Mutating a minibinder against a Psychromonas chalcone isomerase family protein

The target was a chalcone isomerase family protein from Psychromonas, possibly one domain of it. The site combined an exposed hydrophobic loop, its neighbouring strands and the face of a helix.

Target sequence: MFKICRNVGLLFFSLLFMNAINAETNIDHNNTQWPTTLSSYQQQHELKFVGNAVYSVLFWDLYKSQLSTSSGQYSQLSSHDDLIYKIEYLKDVSAVDLVEYTIEQWQHLAINEQQYKDYLPQLTAIWPNIKAGDSLALVVQNNSSAFYYNGELLGAMTGEHFATLFLDIWLSKNTSEPKLRAQLLGRTVND

Starting binder, 94 residues: VSRAAFAFLSDAEWETVIDELDAYVDLTGSPHARAVLRRLLRLRGSRDGIEDYVARLMAGPEEAAPDSGEEEAEERPAFQEFVAYMKEKRRREQ

The predicted pose of the binder on its target:
Amino acid sequence: MFKICRNVGLLFFSLLFMNAINAETNIDHNNTQWPTTLSSYQQQHELKFVGNAVYSVLFWDLYKSQLSTSSGQYSQLSSHDDLIYKIEYLKDVSAVDLVEYTIEQWQHLAINEQQYKDYLPQLTAIWPNIKAGDSLALVVQNNSSAFYYNGELLGAMTGEHFATLFLDIWLSKNTSEPKLRAQLLGRTVND
Amino acid sequence: VSRAAFAFLSDAEWETVIDELDAYVDLTGSPHARAVLRRLLRLRGSRDGIEDYVARLMAGPEEAAPDSGEEEAEERPAFQEFVAYMKEKRRREQ
Repeated sequence: MFKICRNVGLLFFSLLFMNAINAETNIDHNNTQWPTTLSSYQQQHELKFVGNAVYSVLFWDLYKSQLSTSSGQYSQLSSHDDLIYKIEYLKDVSAVDLVEYTIEQWQHLAINEQQYKDYLPQLTAIWPNIKAGDSLALVVQNNSSAFYYNGELLGAMTGEHFATLFLDIWLSKNTSEPKLRAQLLGRTVND
Repeated sequence: VSRAAFAFLSDAEWETVIDELDAYVDLTGSPHARAVLRRLLRLRGSRDGIEDYVARLMAGPEEAAPDSGEEEAEERPAFQEFVAYMKEKRRREQ
């Protein structure tokens, strides 16, 4: 009995350490050192308002969104410009519908599946089902990016091109919603 | 407009579209809005059918298919006017 208990205790202790190490590794894998809250990020980084907009389908408002950057403007993503794109949802939206919408918007932009397919498991792993009143934000710094949900860190995206592909859904000249783009860029609709 | 965005609307919200369009037809007497209402009533119970039809109605002039029927060419602006009317109505009722 003591031989088995000692060996079991050692194996159990080793499993506990491995589980704790794995949890720390998941948190520590980002070189960017993302704060656990969006408020802490915003206190440490000075971002300037660029624009905001309301997205509607028919006569229901689905979400409000806001763009902020270090420079106070956006023409394209730059390694010198930090960025927050925050969406505040006005309706429930499932995680499945978020991913499906994202794929359709990338297809609209003629981004081929090979360019985006490796991001889909990451998005599926971190995106929650959204409730009305919730917010989802992408923070971009140095080619790295992370999502925040209701101001709490969800996780970082791997892959240095994700932020550009994702932001292009709203900010590309070829966006499906050119009026929304103009508002997010701080421009008048007539420009 | 992306058809995927219509998946964000519930069955109850689609029923609201039909009910409000019916009231709008009574208010305006618009024959083209009445034609849209009749088409939506025929499509009721077919979520994909409603979404496809409404996506075509909400398409911009440059996106409209050249050989879509003459009925849809007249229905499109009538439905878009209805949507604009509803946006204003809901804003005032807040």

The binder's N-terminal segment lay against the target's helix and strands, while its second, fourth and fifth helices gathered around target Leu58, Phe59 and Trp60. All structures and binding changes here were computed, not measured. Each mutant was compared with the baseline, the best design up to that point.

1. Phe82Met/Lys87Ile/Arg90Lys changed three fifth-helix residues that rested on target Phe59, with Arg90 also hydrogen-bonding to its backbone. Predicted affinity was neither raised nor lowered, and the baseline stayed. All three replacements still met Phe59, and Lys90 kept the hydrogen bond, so similar chemistry probably sufficed.

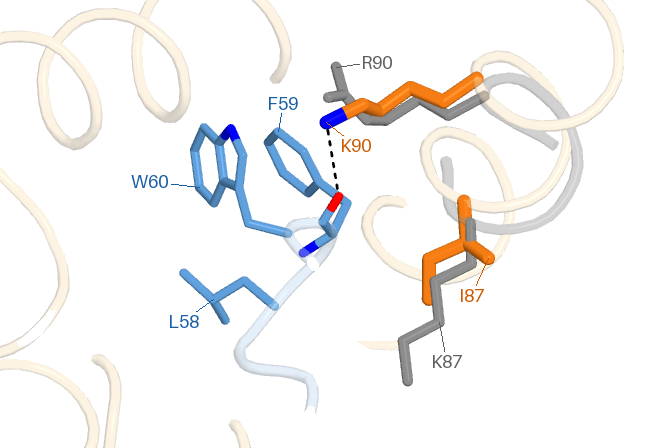
Arg90Lys and Lys87Ile beside target Leu58, Phe59 and Trp60, with old side chains gray, new ones orange and target residues blue. These views use one predicted model apiece and draw its polar contacts as dashes; only those that persist from model to model count as bonds in the text.

2. Phe6Glu/Phe79Leu/Arg90Gln replaced a ring lying on target Val57 and Leu58, another grazing Leu58, and the donor to the Phe59 backbone. Modelled binding moved downward. Glu6 scarcely reached Val57, Leu79 made no lasting contact, and Gln90 lacked the hydrogen bond. A carboxylate suits a greasy patch poorly, though any of these losses could have mattered.

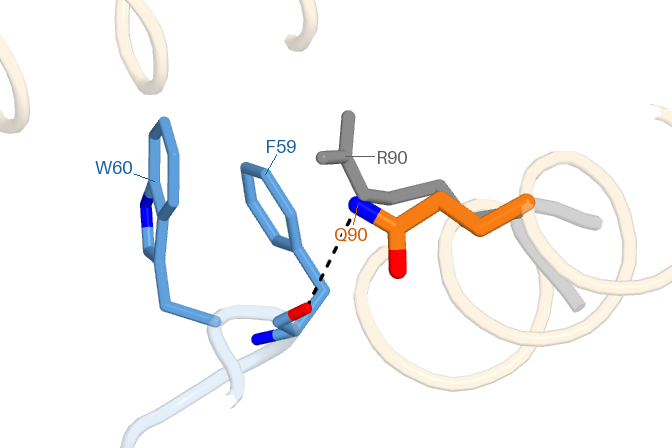
Arg90Gln near target Phe59 and Trp60.

3. Ala4Pro/Glu13Tyr/Val83Gln altered an alanine against target Tyr101 and Glu104, a glutamate on Trp60 that paired with Lys91, and a valine on Leu58. This made for a far worse predicted binder. Pro4 sat against target His108 and Ser176, without alanine's backbone hydrogen bond to Glu104, and Tyr13 could form no salt bridge. Those losses apparently outweighed Gln83's new bond to the target's Leu58 backbone.

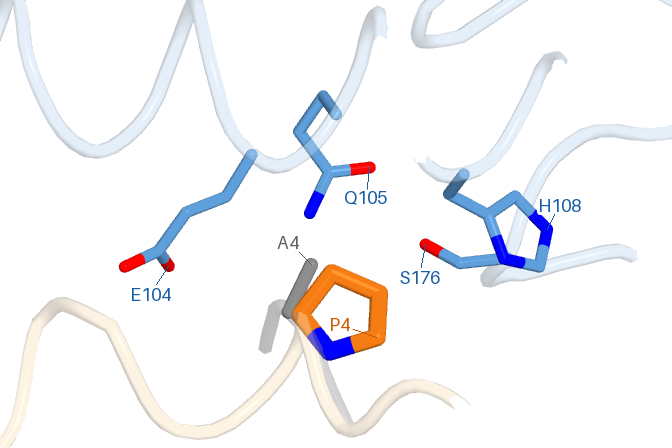
Ala4Pro, with the old binder overlaid on the new pose, near target Glu104, Gln105, His108 and Ser176.

4. In Ala5Lys/Phe6Ala/Leu9Phe, the old residues had respectively brushed target Tyr55, Val57 and Tyr101, covered Val57 and Leu58, and touched Val57, Leu58 and Trp60. Computed binding was essentially unaltered, so the baseline remained. Ala6 lost contact, but Phe9 added target Leu62 and the Lys5 backbone bonded to Tyr55, perhaps compensating for the missing ring.

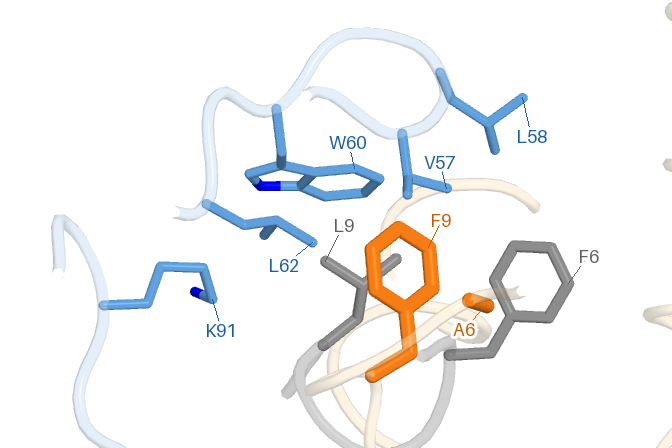
Leu9Phe and Phe6Ala among target Val57, Leu58, Trp60 and Leu62.

5. Phe8His/Met86Lys/Lys87Glu changed the ring nestled among target Leu62, Val93, Asp97 and Tyr101, plus two residues on Phe59. Predicted engagement waned sharply. His8 gained a backbone bond to target Lys91 but lost Val93 and Asp97; Lys86 stayed on Phe59, while Glu87 left it. Added polarity at two largely hydrophobic patches was the likely cost.

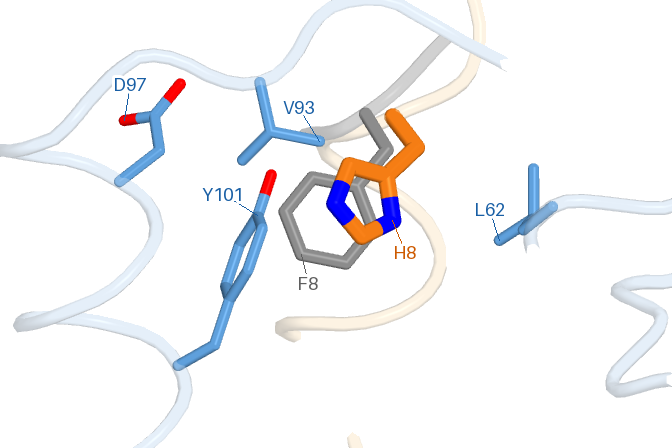
Phe8His with target Leu62, Val93, Asp97 and Tyr101.

6. Ala5Ile/Ala23Arg/His32Asp combined the lightly touching Ala5 with two positions lacking stable target contacts. Predicted affinity rose, and this mutant became the baseline. Ile5 reached target Ser176 and Glu177, and its backbone bonded to Tyr55. Binder Ser2 now bonded to target His108, the Ala4 backbone to Gln105, and Phe8 gained Tyr55. The N-terminus seemed better seated, although Arg23 and Asp32, still off the interface, may have helped indirectly.

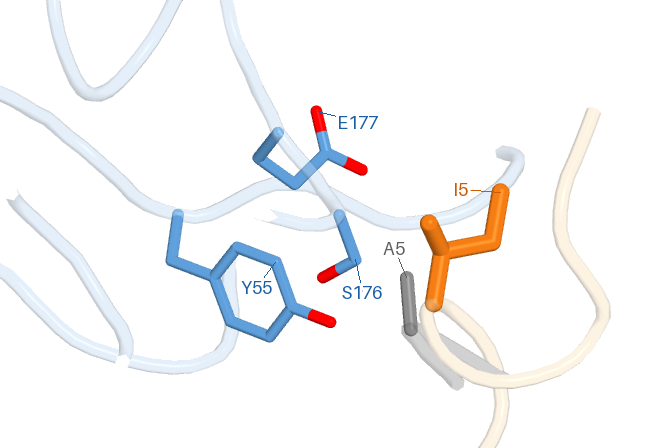
Ala5Ile, with the old binder overlaid on the new pose, beside target Tyr55, Ser176 and Glu177.

7. Ser10Thr/Thr16Ile modified a loop serine just touching target Lys91 and a threonine against Trp60. Modelled binding moved steeply downward. The complex could not be placed reliably, so contacts offered no explanation for so large an effect.

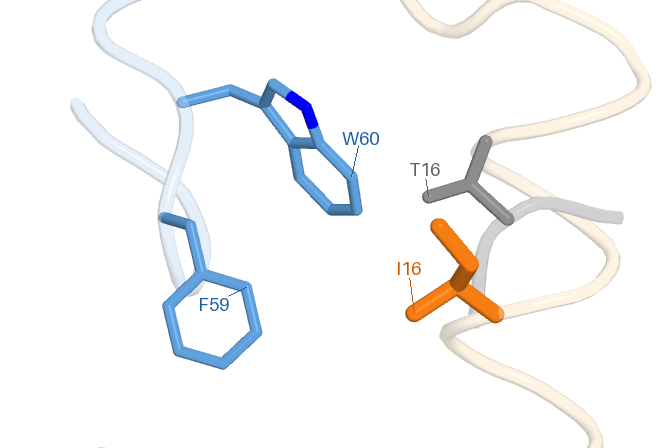
Thr16Ile near target Phe59 and Trp60.

8. Phe8Leu/Leu9His replaced the ring now surrounded by target Tyr55, Leu62, Tyr63, Tyr89, Lys91, Val93 and Tyr101, and the leucine on Val57, Trp60 and Leu62. The prediction was a worse binder. Leu8 packed only against Leu62, Tyr63 and Tyr101, and His9 lost Leu62. Leucine probably underfilled the aromatic pocket, while histidine made a poorer hydrophobic partner.

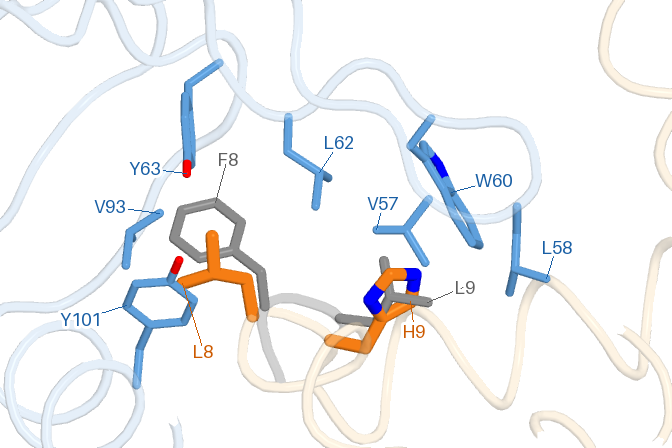
Phe8Leu and Leu9His among target Val57, Trp60, Leu62, Tyr63 and Tyr101.

9. Phe6His/Val83Ala changed two residues touching target Leu58, with Phe6 also covering Val57. This produced weaker computed binding. The pose shifted, leaving His6 grazing target Asp97 and Ala83 grazing Phe59, and three N-terminal hydrogen bonds vanished. A new salt bridge from binder Arg3 to target Glu104 apparently could not offset these losses.

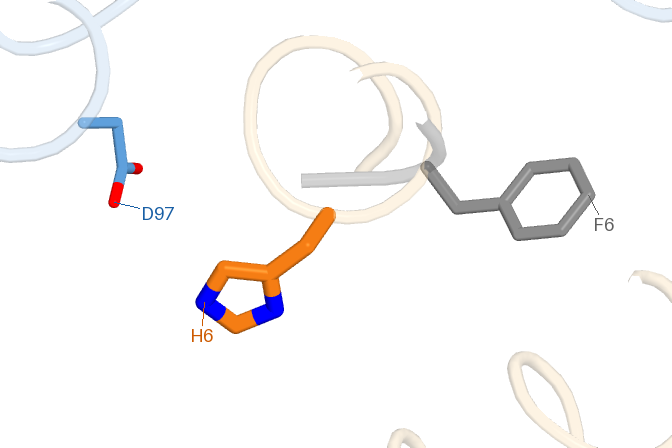
Phe6His, with the old binder overlaid on the new pose, near target Asp97.

10. Ala4Val/Phe8Pro/Phe82Tyr altered the alanine against target Gln105 and His108, the pocket-filling ring, and a ring on Phe59. Predicted engagement fell away markedly. In a shifted pose, Val4 left the target helix and Pro8 packed only on Tyr101, while Tyr82 stayed on Phe59. Emptying the pocket was a plausible cause, though not an isolated one.

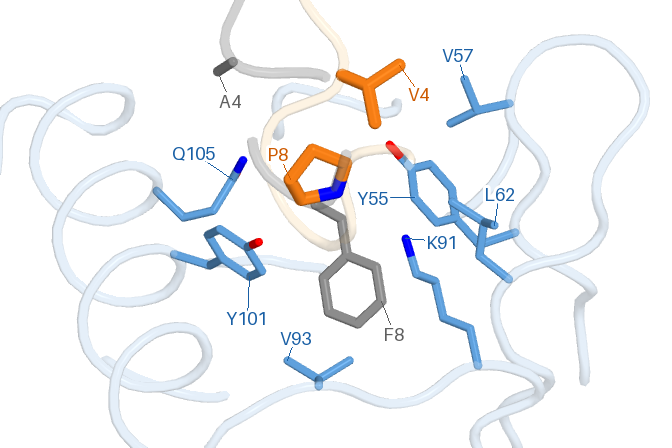
Phe8Pro and Ala4Val with target Tyr55, Leu62, Val93, Tyr101 and Gln105.

11. Ala4Val/Phe6Leu/Phe82Glu changed the same alanine, the ring on target Val57 and Leu58, and the ring on Phe59. Predicted affinity was greatly lowered. No trustworthy pose emerged, so a charge beside Phe59 or crowding at binder position 4 remained conjectures.

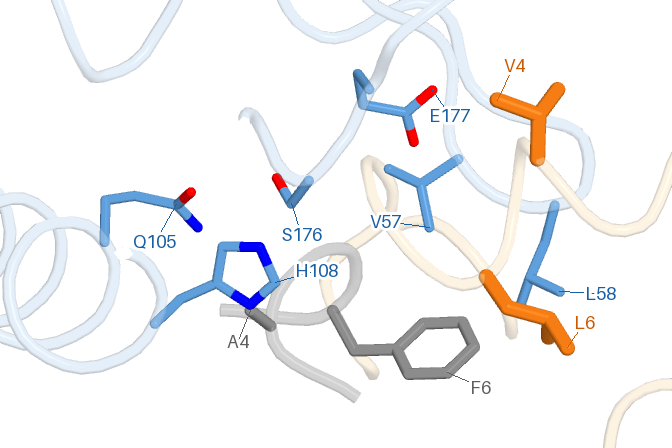
Ala4Val and Phe6Leu, overlaid on the baseline pose, near target Val57, Leu58, Gln105 and His108.

12. Ala4Tyr/Glu13Gln replaced the alanine bonded to target Gln105 and the glutamate paired with Lys91. Modelled binding moved downward. Tyr4 touched target His108 but lost the Gln105 bond, and binder Ser2 lost its bond to His108. Gln13 kept target Trp60 without the salt bridge. Both added bulk and lost charge may have contributed.

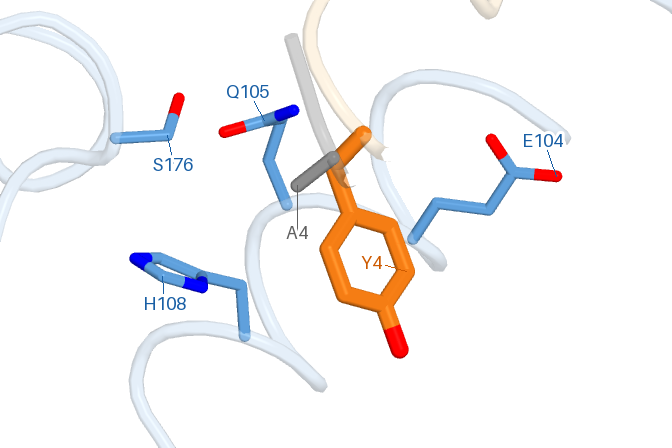
Ala4Tyr beside target Glu104, Gln105, His108 and Ser176.

13. Glu13Ile/Phe82Trp/Val83Leu changed residues resting on target Trp60, Phe59 and Leu58 respectively, with Glu13 also pairing with Lys91. This made for a much poorer predicted binder. All three kept their hydrophobic partners, but the salt bridge disappeared, as did the hydrogen bonds of binder Ser2 and Ala4. Larger side chains around the target loop may also have disturbed the fit.

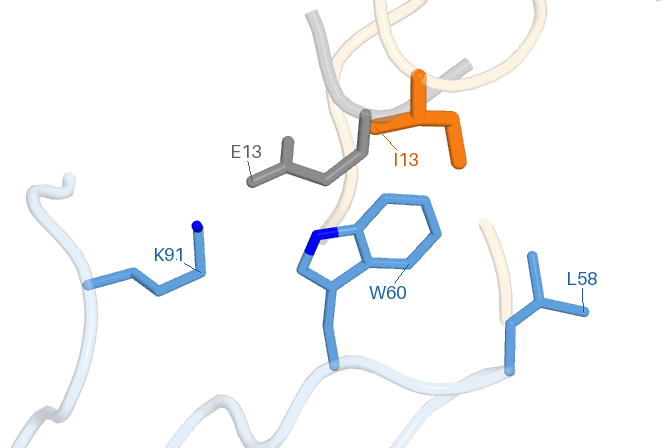
Glu13Ile with target Leu58, Trp60 and Lys91.

14. Ile5Val/Trp14Phe shortened the residue against target Ser176 and Glu177 and the ring on Leu58. Weaker binding was predicted. Val5 preserved isoleucine's contacts, whereas Phe14 hardly reached Leu58, making the smaller ring the likelier cause.

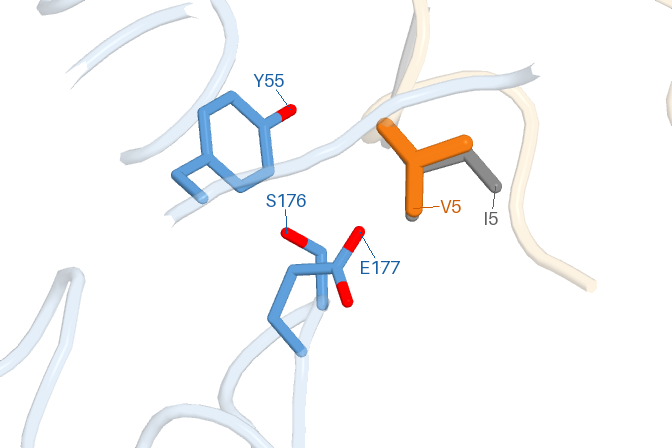
Ile5Val beside target Tyr55, Ser176 and Glu177.

15. Ile5Ala/Ala7Ser changed that same isoleucine and an alanine lying on target Glu104. Predicted engagement intensified, and this mutant became the baseline. Ala5 gave up target Ser176 and Glu177 but kept its backbone bond to Tyr55, so isoleucine's bulk seemed dispensable. Ser7 packed against target Tyr101 and Glu104 and hydrogen-bonded to Gln105, a small hydroxyl plausibly suiting this polar helix face.

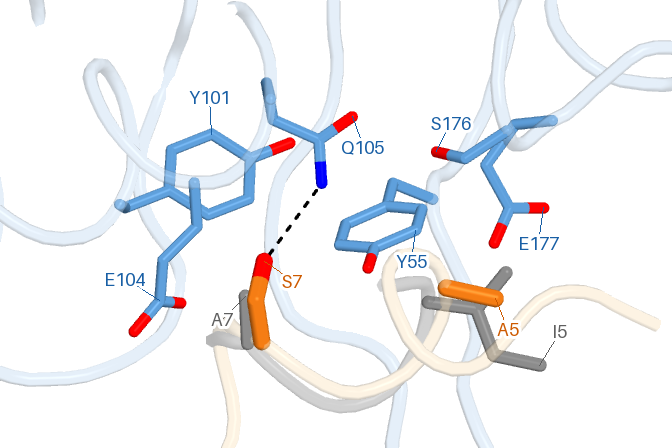
Ile5Ala and Ala7Ser with target Tyr55, Tyr101, Glu104, Gln105, Ser176 and Glu177.

16. Ser7Ala/Val36Ala/Arg90Met replaced the hydrogen-bond partners of target Gln105 and the Phe59 backbone, along with a valine off the interface. Predicted affinity was lowered. Ala7 only brushed target Asp97, the binder's N-terminus slipped from His108, and Met90 touched Phe59 without bonding to it. Losing the two polar anchors probably accounted for the decline.

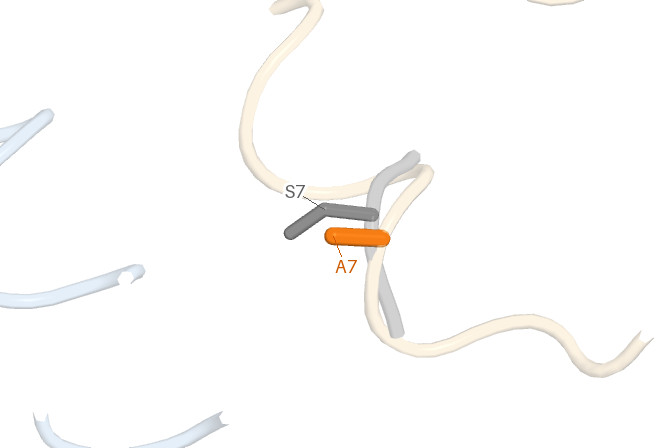
Ser7Ala, with the old binder overlaid on the new pose and no target residue close enough to draw.

The best design was mutant 15, with a confidently modelled interface and far stronger predicted binding than the start. With position 5 back at alanine, it differed only by Ala7Ser/Ala23Arg/His32Asp.

Final binder: VSRAAFSFLSDAEWETVIDELDRYVDLTGSPDARAVLRRLLRLRGSRDGIEDYVARLMAGPEEAAPDSGEEEAEERPAFQEFVAYMKEKRRREQ

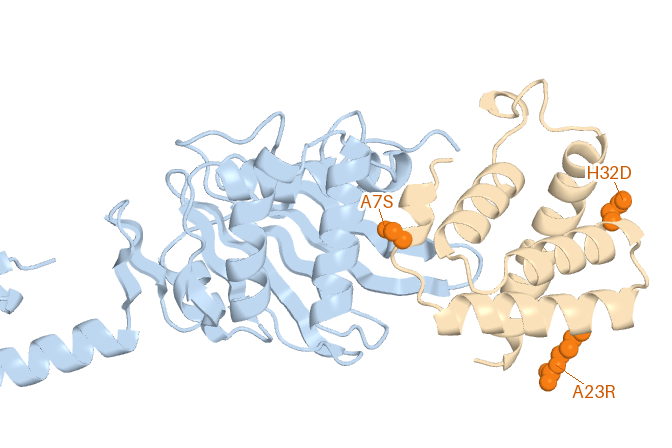
The final complex, with the target pale blue, the binder pale orange and side chains differing from the start as orange spheres.

Although no mutation was tested alone, the predictions favored binder Phe8 filling the target's tyrosine-rich pocket, and a hydrophobic collar around target Val57 to Trp60 from binder Phe6, Leu9, Trp14, Val17, Phe82, Val83 and Met86. Phe6 was spared without predicted cost only in the mutant carrying Phe9. They also favored polar anchors on the binder: Glu13 for target Lys91, arginine or lysine at 90 for the Phe59 backbone, Ser7 for Gln105 and Ser2 for His108, with a small alanine at 4. Position 5 appeared to work through its backbone. They argued against enlarging position 4, replacing the ring at 8, neutralizing Glu13, or putting acidic side chains against the target's hydrophobic loop.